User: The target is hemerythrin from Comamonadaceae.

Target sequence: MAHQSLQIIRDEHKTLAAMLRALGRMIDRGPGDEPERYFDVMRATLFYIDEFPERQHHPKESLLLFPQLLRVAPQCQEVLQRLEKDHAGSERAVRELQHLLLGWELVGDSRRQTFEDAARHYLDLYLRHMQLEDAEVLPLAEQVLSDADWRALDAAFATNCDPLSGKYPRDPVYDRLFTRIARDAASH

Starting minibinder sequence: MKSEEERLIRFFKRLLKKLKRYKKEMENGDDEYRIDYRMAWRTAAFLADSNPELRKEFFKMLRRN

Here is the predicted structure of the unmutated complex.
Amino acid sequence: MAHQSLQIIRDEHKTLAAMLRALGRMIDRGPGDEPERYFDVMRATLFYIDEFPERQHHPKESLLLFPQLLRVAPQCQEVLQRLEKDHAGSERAVRELQHLLLGWELVGDSRRQTFEDAARHYLDLYLRHMQLEDAEVLPLAEQVLSDADWRALDAAFATNCDPLSGKYPRDPVYDRLFTRIARDAASH
Amino acid sequence: MKSEEERLIRFFKRLLKKLKRYKKEMENGDDEYRIDYRMAWRTAAFLADSNPELRKEFFKMLRRN
């Protein structure tokens, strides 16, 4: 039987990967003949990639999963510290991307390459970050955490809690935003 | 150059109109506008942070409510 918290993290990685790949496809395609709609969809996509990880995804890892894994498998301290740096770095980077997108939209095409270069770099780093978690960290956690550990994590993931504790229950607004972006990106 | 500032001001004014509309729709119980409000707010904050005249307009809009 799969652990619910583990499945939630894996599903969130799939959702983020889908959104990152949609961003990449929109960059490859460009604005076409509807530039205003293009920038609206791009802005929504970056907003999702900014808010969902920071508010929902990273806290589950940083405040719940990683501390339990470190307790049981202290040899993973270095990889977990790297992943924490990646979380902070990616949160800053996506805020910078939102600034760069506005620069392209409002100043003009002289700013396009700067945005695209930064965005492609960000996509590569974050996809690799999740690949490291999926390939090495999550399987190790599945091997070394006890059934009691998983029951506690499952309960913590289900608990509605305030942001100061770092436990963030699922917020359906992000699912609705995802669906809107996927629909708008698919129509062109 | 001159048209860049004009585009920025027009974009910002439209953005403030969106913020007012979304806030009103949320007060009417339409939770669907919650994410649109947050997106518009973030965009306005980005622009206001880098431009004192836009910052002045942003705070003026906030104080009227």
């Amino acid at each position: 039987m799969a652990h619910q918290s583990l499945q939630i993290i894996r599903d969130e990685h799939k959702t983020l990967a889908a959104m990152l790949r949609a961003l990449g496809r929109m960059i490859d395609r460009g604005p076409g003949d509807e530039p205003e709609r293009y920038f609206d969809v791009m802005r929504a996509t970056l907003f999702y990639i900014d808010e969902f990880p920071e508010r929902q995804h990273h806290p589950k890892e940083s405040l719940l999963l990683f501390p339990q894994l470190l307790r049981v498998a202290p040899q993973c301290q270095e990889v977990l510290q790297r992943l924490e740096k990646d979380h902070a770095g990616s949160e800053r980077a996506v805020r910078e991307l939102q600034h760069l997108l506005l620069g392209w939209e409002l100043v003009g095409d002289s700013r396009r390459q700067t945005f695209e270069d930064a965005a492609r770099h960000y996509l590569d780093l974050y996809l690799r970050h999740m690949q490291l978690e999926d390939a090495e960290v999550l399987p190790l956690a599945e091997q070394v955490l006890s059934d009691a550990d998983w029951r506690a994590l499952d309960a913590a993931f289900a608990t509605n809690c305030d942001p100061l504790s770092g436990k963030y229950p699922r917020d359906p607004v992000y699912d609705r935003l995802f669906t809107r972006i996927a629909r708008d990106a698919a129509s062109h | 150059m001159k048209s860049e500032e004009e585009r920025l001001i027009r974009f910002f004014k439209r953005l403030l109109k969106k913020l007012k509309r979304y806030k009103k729709e949320m007060e009417n119980g339409d939770d669907e506008y919650r994410i649109d409000y947050r997106m518009a707010w973030r965009t306005a904050a980005f622009l206001a942070d880098s431009n004192p005249e836009l910052r002045k307009e942003f705070f003026k809009m906030l104080r009227r409510n």

Advisor: All the structures and binding effects discussed here are predicted by computation, not measured.

User: Does E4D/R42T/F46A make this binder stickier to the target?

Advisor: No, it is predicted to be far less sticky. In the starting design, Arg42 on the binder's second helix lies against target Phe47 and forms salt bridges with target Asp50 and Glu51. Binder Phe46 rests on target Gln98, His99 and Leu102, while binder Glu4 only grazes target Val107. The candidate cannot be placed reliably on the target, so its new contacts are unknown. Shrinking two large interface side chains is a plausible cause, but no single replacement can be blamed. The starting design remains the current lead.

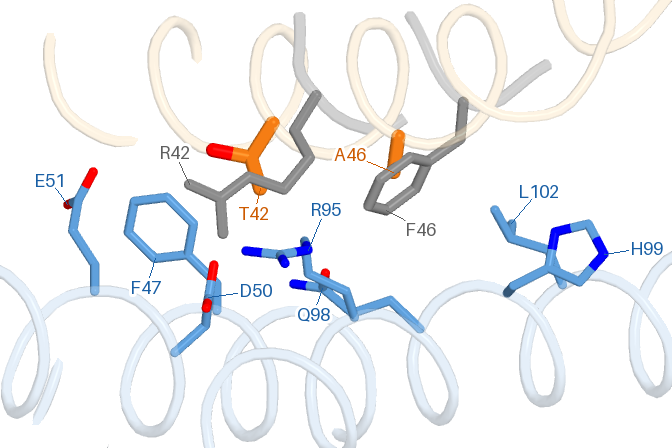
R42T and F46A near target Phe47, Asp50, Glu51 and Leu102, with old side chains in gray, new ones in orange and target residues in blue. Here and below, any dashes link polar atoms that lie close in one sampled model; the text follows the consensus of the predictions, so the two can differ.

User: What would you expect R38Q/R42F to do to the strength of binding, if anything?

Advisor: Probably weaken it greatly, according to the prediction. Binder Arg38, a helical turn from Arg42, makes a salt bridge with target Glu51 and a hydrogen bond to target Tyr174. No trustworthy bound arrangement emerges with both arginines replaced. Glutamine and phenylalanine are uncharged, so the target's acidic Asp50 and Glu51 presumably lose their positive partners.

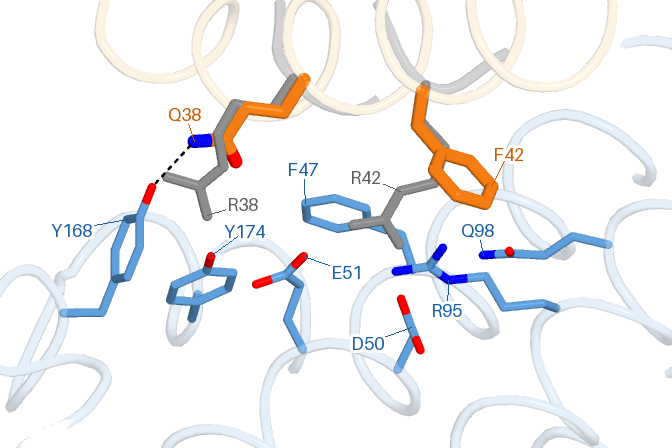
R38Q and R42F with target Phe47, Asp50, Glu51, Arg95 and Tyr174.

User: Would E32K/R34A/R38W leave the binder binding any differently from the current lead?

Advisor: Yes, it is expected to bind much more weakly. In the current lead, binder Glu32 has no consistent contact, while binder Arg34 pairs with target Asp171 and touches target Val173. The candidate removes the charges of both Arg34 and Arg38 and reverses that of Glu32. Lost salt bridges or the bulk of tryptophan could be responsible, but its placement is too uncertain to tell.

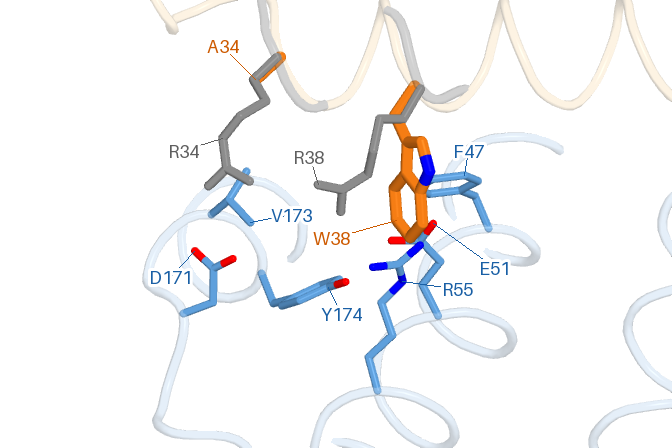
R34A and R38W, overlaid on the starting design's pose, near target Glu51, Asp171, Val173 and Tyr174.

User: Can I order F12L/R34A/F46Q without worrying about losing binding?

Advisor: As far as the prediction goes, yes: binding should hold about steady. Binder position 12 has no lasting target contact either way, and Ala34 gives up the salt bridge to target Asp171. Binder Gln46 still reaches target Leu102, but not Gln98 or His99. Elsewhere, binder Leu8 settles against target Leu106 and binder Phe11 leaves target Leu102. This suggests that the binder can manage without Arg34 or an aromatic ring at position 46. With no gain, the replacements are not carried forward.

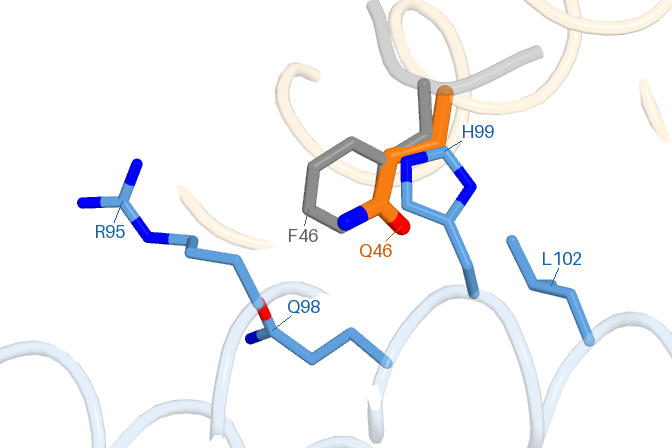
F46Q beside target Arg95, Gln98, His99 and Leu102.

User: Would E4A/D31E/R38T strengthen how the binder grips the target?

Advisor: No, it weakens the modelled grip. Binder Thr38 touches target Phe47 but lacks the arginine's links to target Glu51 and Tyr174. Binder Asp31 has a salt bridge with target Arg176 that the longer Glu31 does not keep, despite its identical charge. Binder position 4 stays marginal, brushing target Leu106 instead of Val107. Either lost charge pair could account for the drop.

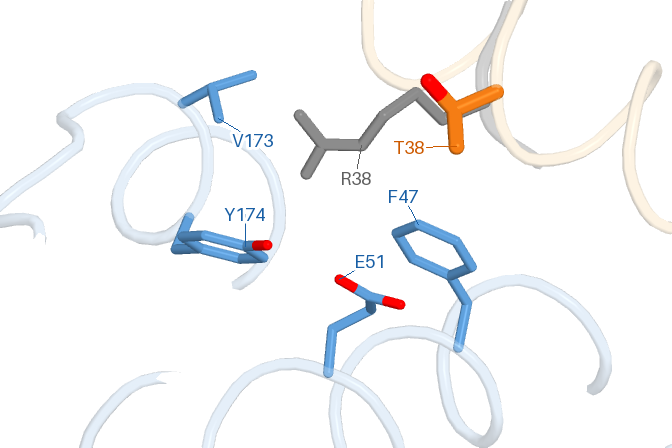
R38T among target Phe47, Glu51, Val173 and Tyr174.

User: Would L8A/F11L be a stronger or a weaker candidate for binding the target?

Advisor: Stronger, it seems from the prediction. Both replacements lie on the binder's first helix. Leu8 only skims target Leu106, whereas Ala8 packs against it. Binder Phe11 lies on target Leu102 and Leu106, whereas Leu11 meets target Arg43. Binder Glu4 and Arg7 also gain packing on target Leu106, and Glu4 on target Val107. Smaller side chains may let this helix sit more snugly, though the two effects cannot be separated. This candidate becomes the current lead.

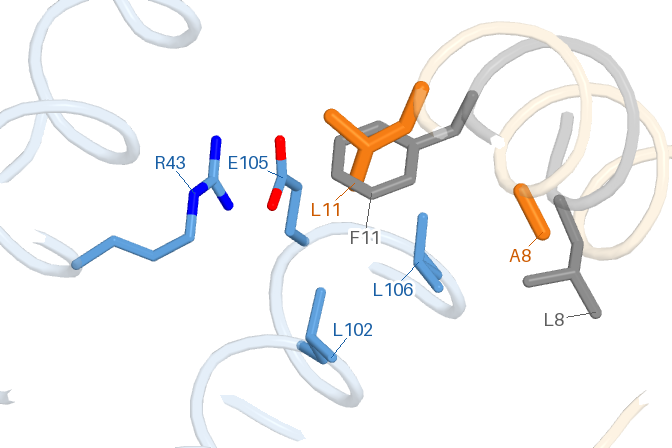
L8A and F11L with target Arg43, Leu102, Glu105 and Leu106.

User: Does R14K/R38L make this new lead stickier to the target?

Advisor: No, it is computed to be less sticky. Binder Arg14 forms salt bridges with target Glu36 and Asp40, while Lys14 hardly reaches that glutamate. Binder Leu38 rests on target Phe47 but cannot pair with target Glu51 or hydrogen-bond to Tyr174. Both helices lose polar contacts, and either loss may matter.

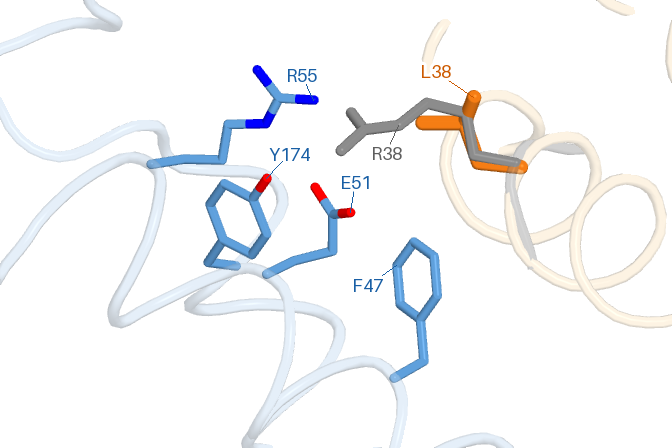
R38L near target Phe47, Glu51, Arg55 and Tyr174.

User: What effect, if any, would you expect R38K/F46G to have on binding strength?

Advisor: The expected effect is weaker binding. Binder Lys38 keeps the salt bridge to target Glu51 and touches target Phe47, but loses the hydrogen bond to target Tyr174. Binder Gly46 has no side chain to cover target Gln98, His99 and Leu102, and binder Arg42 loses its hydrogen bond to that glutamine. Glycine also tends to destabilize helices, so the lysine is not necessarily at fault.

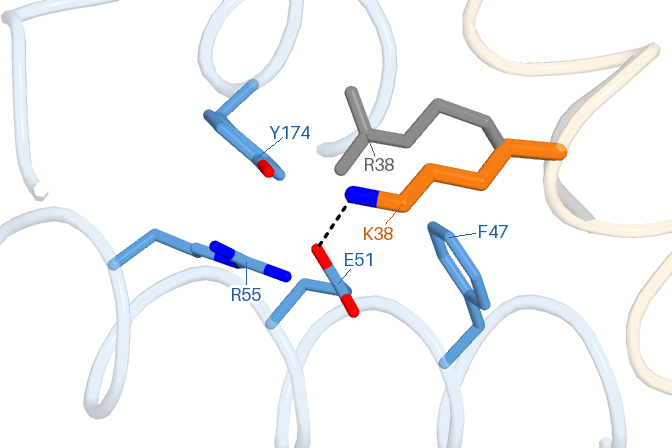
R38K beside target Phe47, Glu51, Arg55 and Tyr174.

User: Would R7Q/D36E bind the target any differently from the current lead?

Advisor: Yes, more weakly in the prediction. Binder Arg7 lies along target Leu106 and hydrogen-bonds to the backbone of Leu106 and Val107, at the end of a target helix. The shorter Gln7 merely brushes target Glu105 and Leu106. Binder position 36 keeps its salt bridge to target Arg180 as glutamate, although binder Ile35 loses target Leu177, and binder Arg42 loses its hydrogen bond to target Gln98 while gaining packing on target Glu51. The missing backbone bonds are a likely cause, but D36E may contribute.

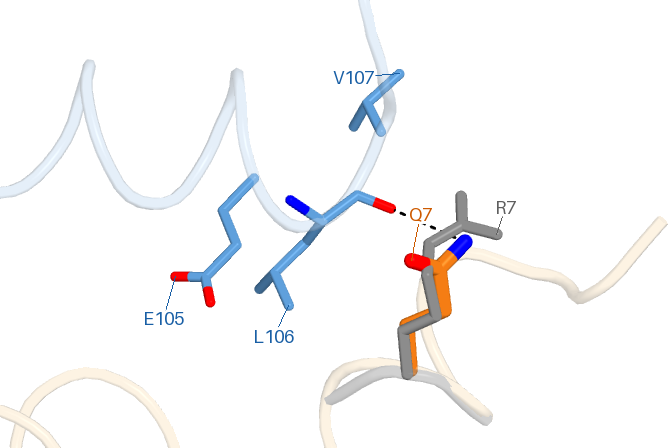
R7Q with target Glu105, Leu106 and Val107.

User: Can I order I35F/M39L/F46M without fear of losing binding?

Advisor: Yes, going by the prediction, binding should improve. Binder Ile35 sits in a largely hydrophobic patch formed by target Phe47, Val173, Tyr174 and Leu177. Phe35 keeps those neighbors and also reaches target Ala44 and Tyr48. Binder Leu39 holds target Ala44 and Phe47 as methionine does, exchanging target Leu177 for Arg43, and binder Met46 covers the same residues as Phe46.

Nearby, binder Arg38 gains packing on target Glu51, while binder Arg42 loses its salt bridge to that residue and leans on target Arg95. A larger ring filling the patch more fully is a reasonable explanation, but the credit belongs to the set. All three replacements enter the current lead.

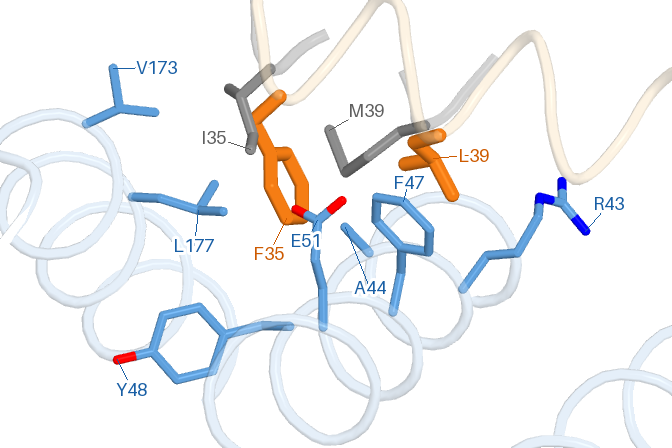
I35F and M39L among target Arg43, Ala44, Phe47, Tyr48 and Leu177.

User: Would E25L strengthen the binder's grip on the target?

Advisor: No, predicted binding stays roughly where it is. Position 25, on the binder's first helix, makes no regular contact with the target as either glutamate or leucine, which probably explains the indifference. The current lead keeps Glu25.

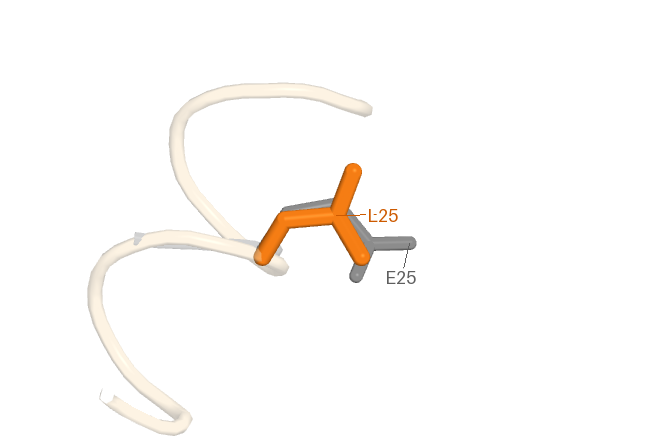
E25L on the binder, with no target residue close enough to show.

User: Would Y33A be a stronger or a weaker candidate?

Advisor: Stronger, the prediction suggests. Neither Tyr33 nor Ala33, on the binder's second helix, steadily touches the target, so direct contacts do not explain the gain. Elsewhere, binder Lys18 gains a salt bridge with target Asp40, and binder Asp31 and Glu32 gain packing on target Val173 and Leu177, respectively. Binder Arg34 loses its bridge to target Asp171, and binder Arg38 its packing on target Glu51. Removing the bulky ring may let the helices settle differently. Y33A joins the current lead.

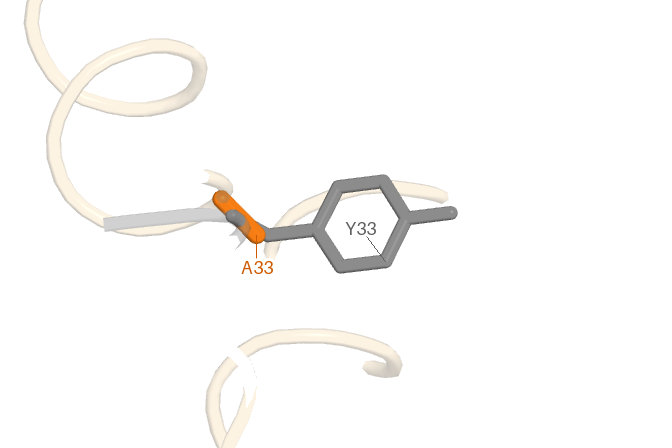
Y33A on the binder, with no target residue within drawing range.

User: Does R38V make the binder stickier?

Advisor: No, it is modelled as less sticky. Binder Arg38 lies against target Phe47 and Arg55 and pairs with target Glu51, whereas Val38 keeps only the Phe47 contact. Binder Phe35 also loses touch with target Glu51. Binder Arg42 regains a salt bridge to that glutamate, apparently without making up the loss. This replacement isolates position 38 and suggests that a long, positive side chain is worthwhile there, even beside the like charge of target Arg55.

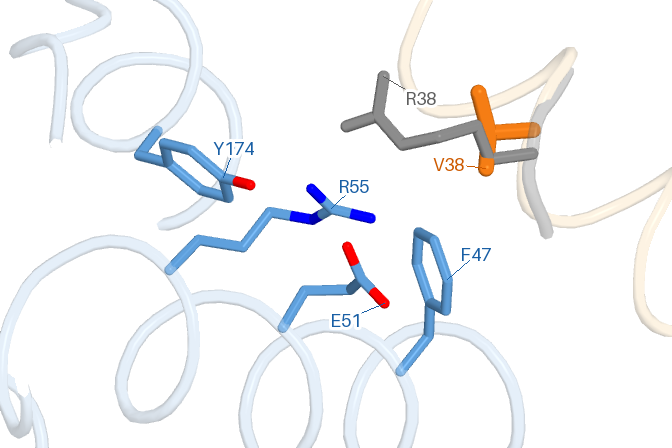
R38V with target Phe47, Glu51, Arg55 and Tyr174.

User: What would you expect E32Q to do to binding, if anything?

Advisor: Probably weaken it, judging by the prediction. In the current lead, binder Glu32 forms salt bridges with target Arg176 and Arg180 and rests on target Leu177. Gln32 only grazes target Val173 and Arg176. Binder Phe35 also loses target Glu51 and Ile181, and binder Arg38 its packing on target Arg55. Glutamine is nearly the same size as glutamate, which points to the negative charge as the useful feature.

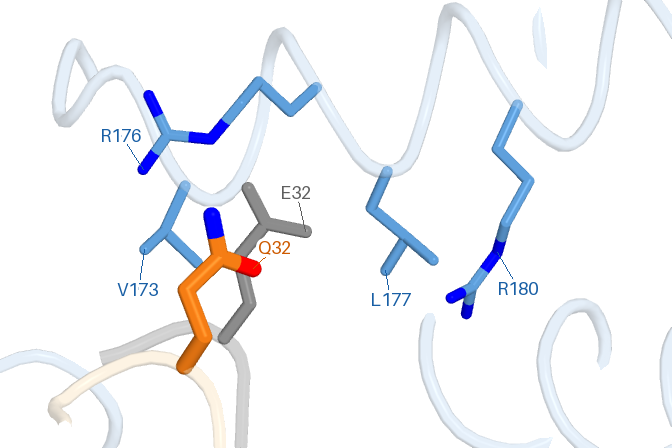
E32Q near target Val173, Arg176, Leu177 and Arg180.

User: Would L11A/E32D leave the binder binding any differently from the current lead?

Advisor: Yes, it is predicted to bind far more weakly. Binder Asp32 keeps the charge and the bridge to target Arg176, but no longer reaches target Arg180 or Leu177. Binder Ala11 loses the leucine's packing on target Arg43 and just skims target Leu106. Along the same helix, binder Glu4 loses its packing on target Leu106 and binder Arg14 parts from target Glu36. Binder Arg42 does gain a bridge to target Glu51. Both new side chains seem too short, though their shares of the loss are unknown.

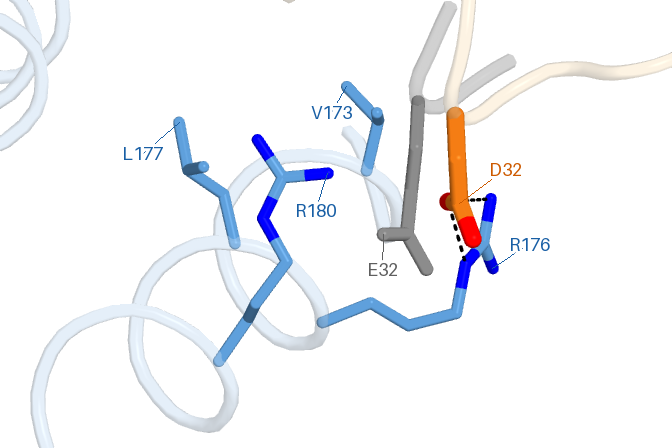
E32D beside target Val173, Arg176, Leu177 and Arg180.

User: Which design is best overall?

Advisor: The one carrying L8A/F11L/Y33A/I35F/M39L/F46M. It is predicted to bind far better than the starting design, and its interface is modelled with confidence.

Final sequence: MKSEEERAIRLFKRLLKKLKRYKKEMENGDDEARFDYRLAWRTAAMLADSNPELRKEFFKMLRRN

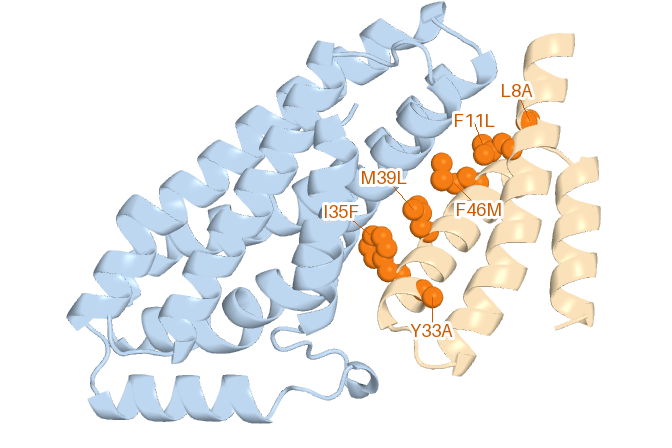
The whole final complex, with the target in pale blue, the binder in pale orange and side chains that differ from the start as orange spheres.

User: What does this target want from a binder?

Advisor: The predictions favor a second helix with a hydrophobic center flanked by matched charges. Binder Phe35 and Leu39 cover the patch around target Phe47, while binder Met46 and Leu47 cover target Leu102. Binder position 46 appears fairly tolerant, although the candidates with alanine or glycine there fare worse, alongside other replacements. Arginines at binder positions 38 and 42 meet target Glu51 and Asp50. Acidic binder residues at 31, 32 and 36 meet target Arg176 and Arg180, with glutamate favored at 32.

On the binder's first helix, the predictions favor small Ala8 together with medium-sized Leu11, Arg7 reaching the backbone of target Leu106 and Val107, and positive Arg14 and Lys18 facing target Glu36 and Asp40. Away from direct contact, alanine is preferred to tyrosine at binder position 33.

The clearest things to avoid, each backed by a single replacement, are trading binder Arg38 for a short, uncharged residue and neutralizing binder Glu32. Combined replacements also argue, less directly, against giving up binder Arg7, Arg14 or Arg42, or shortening binder Leu11 and Glu32 together.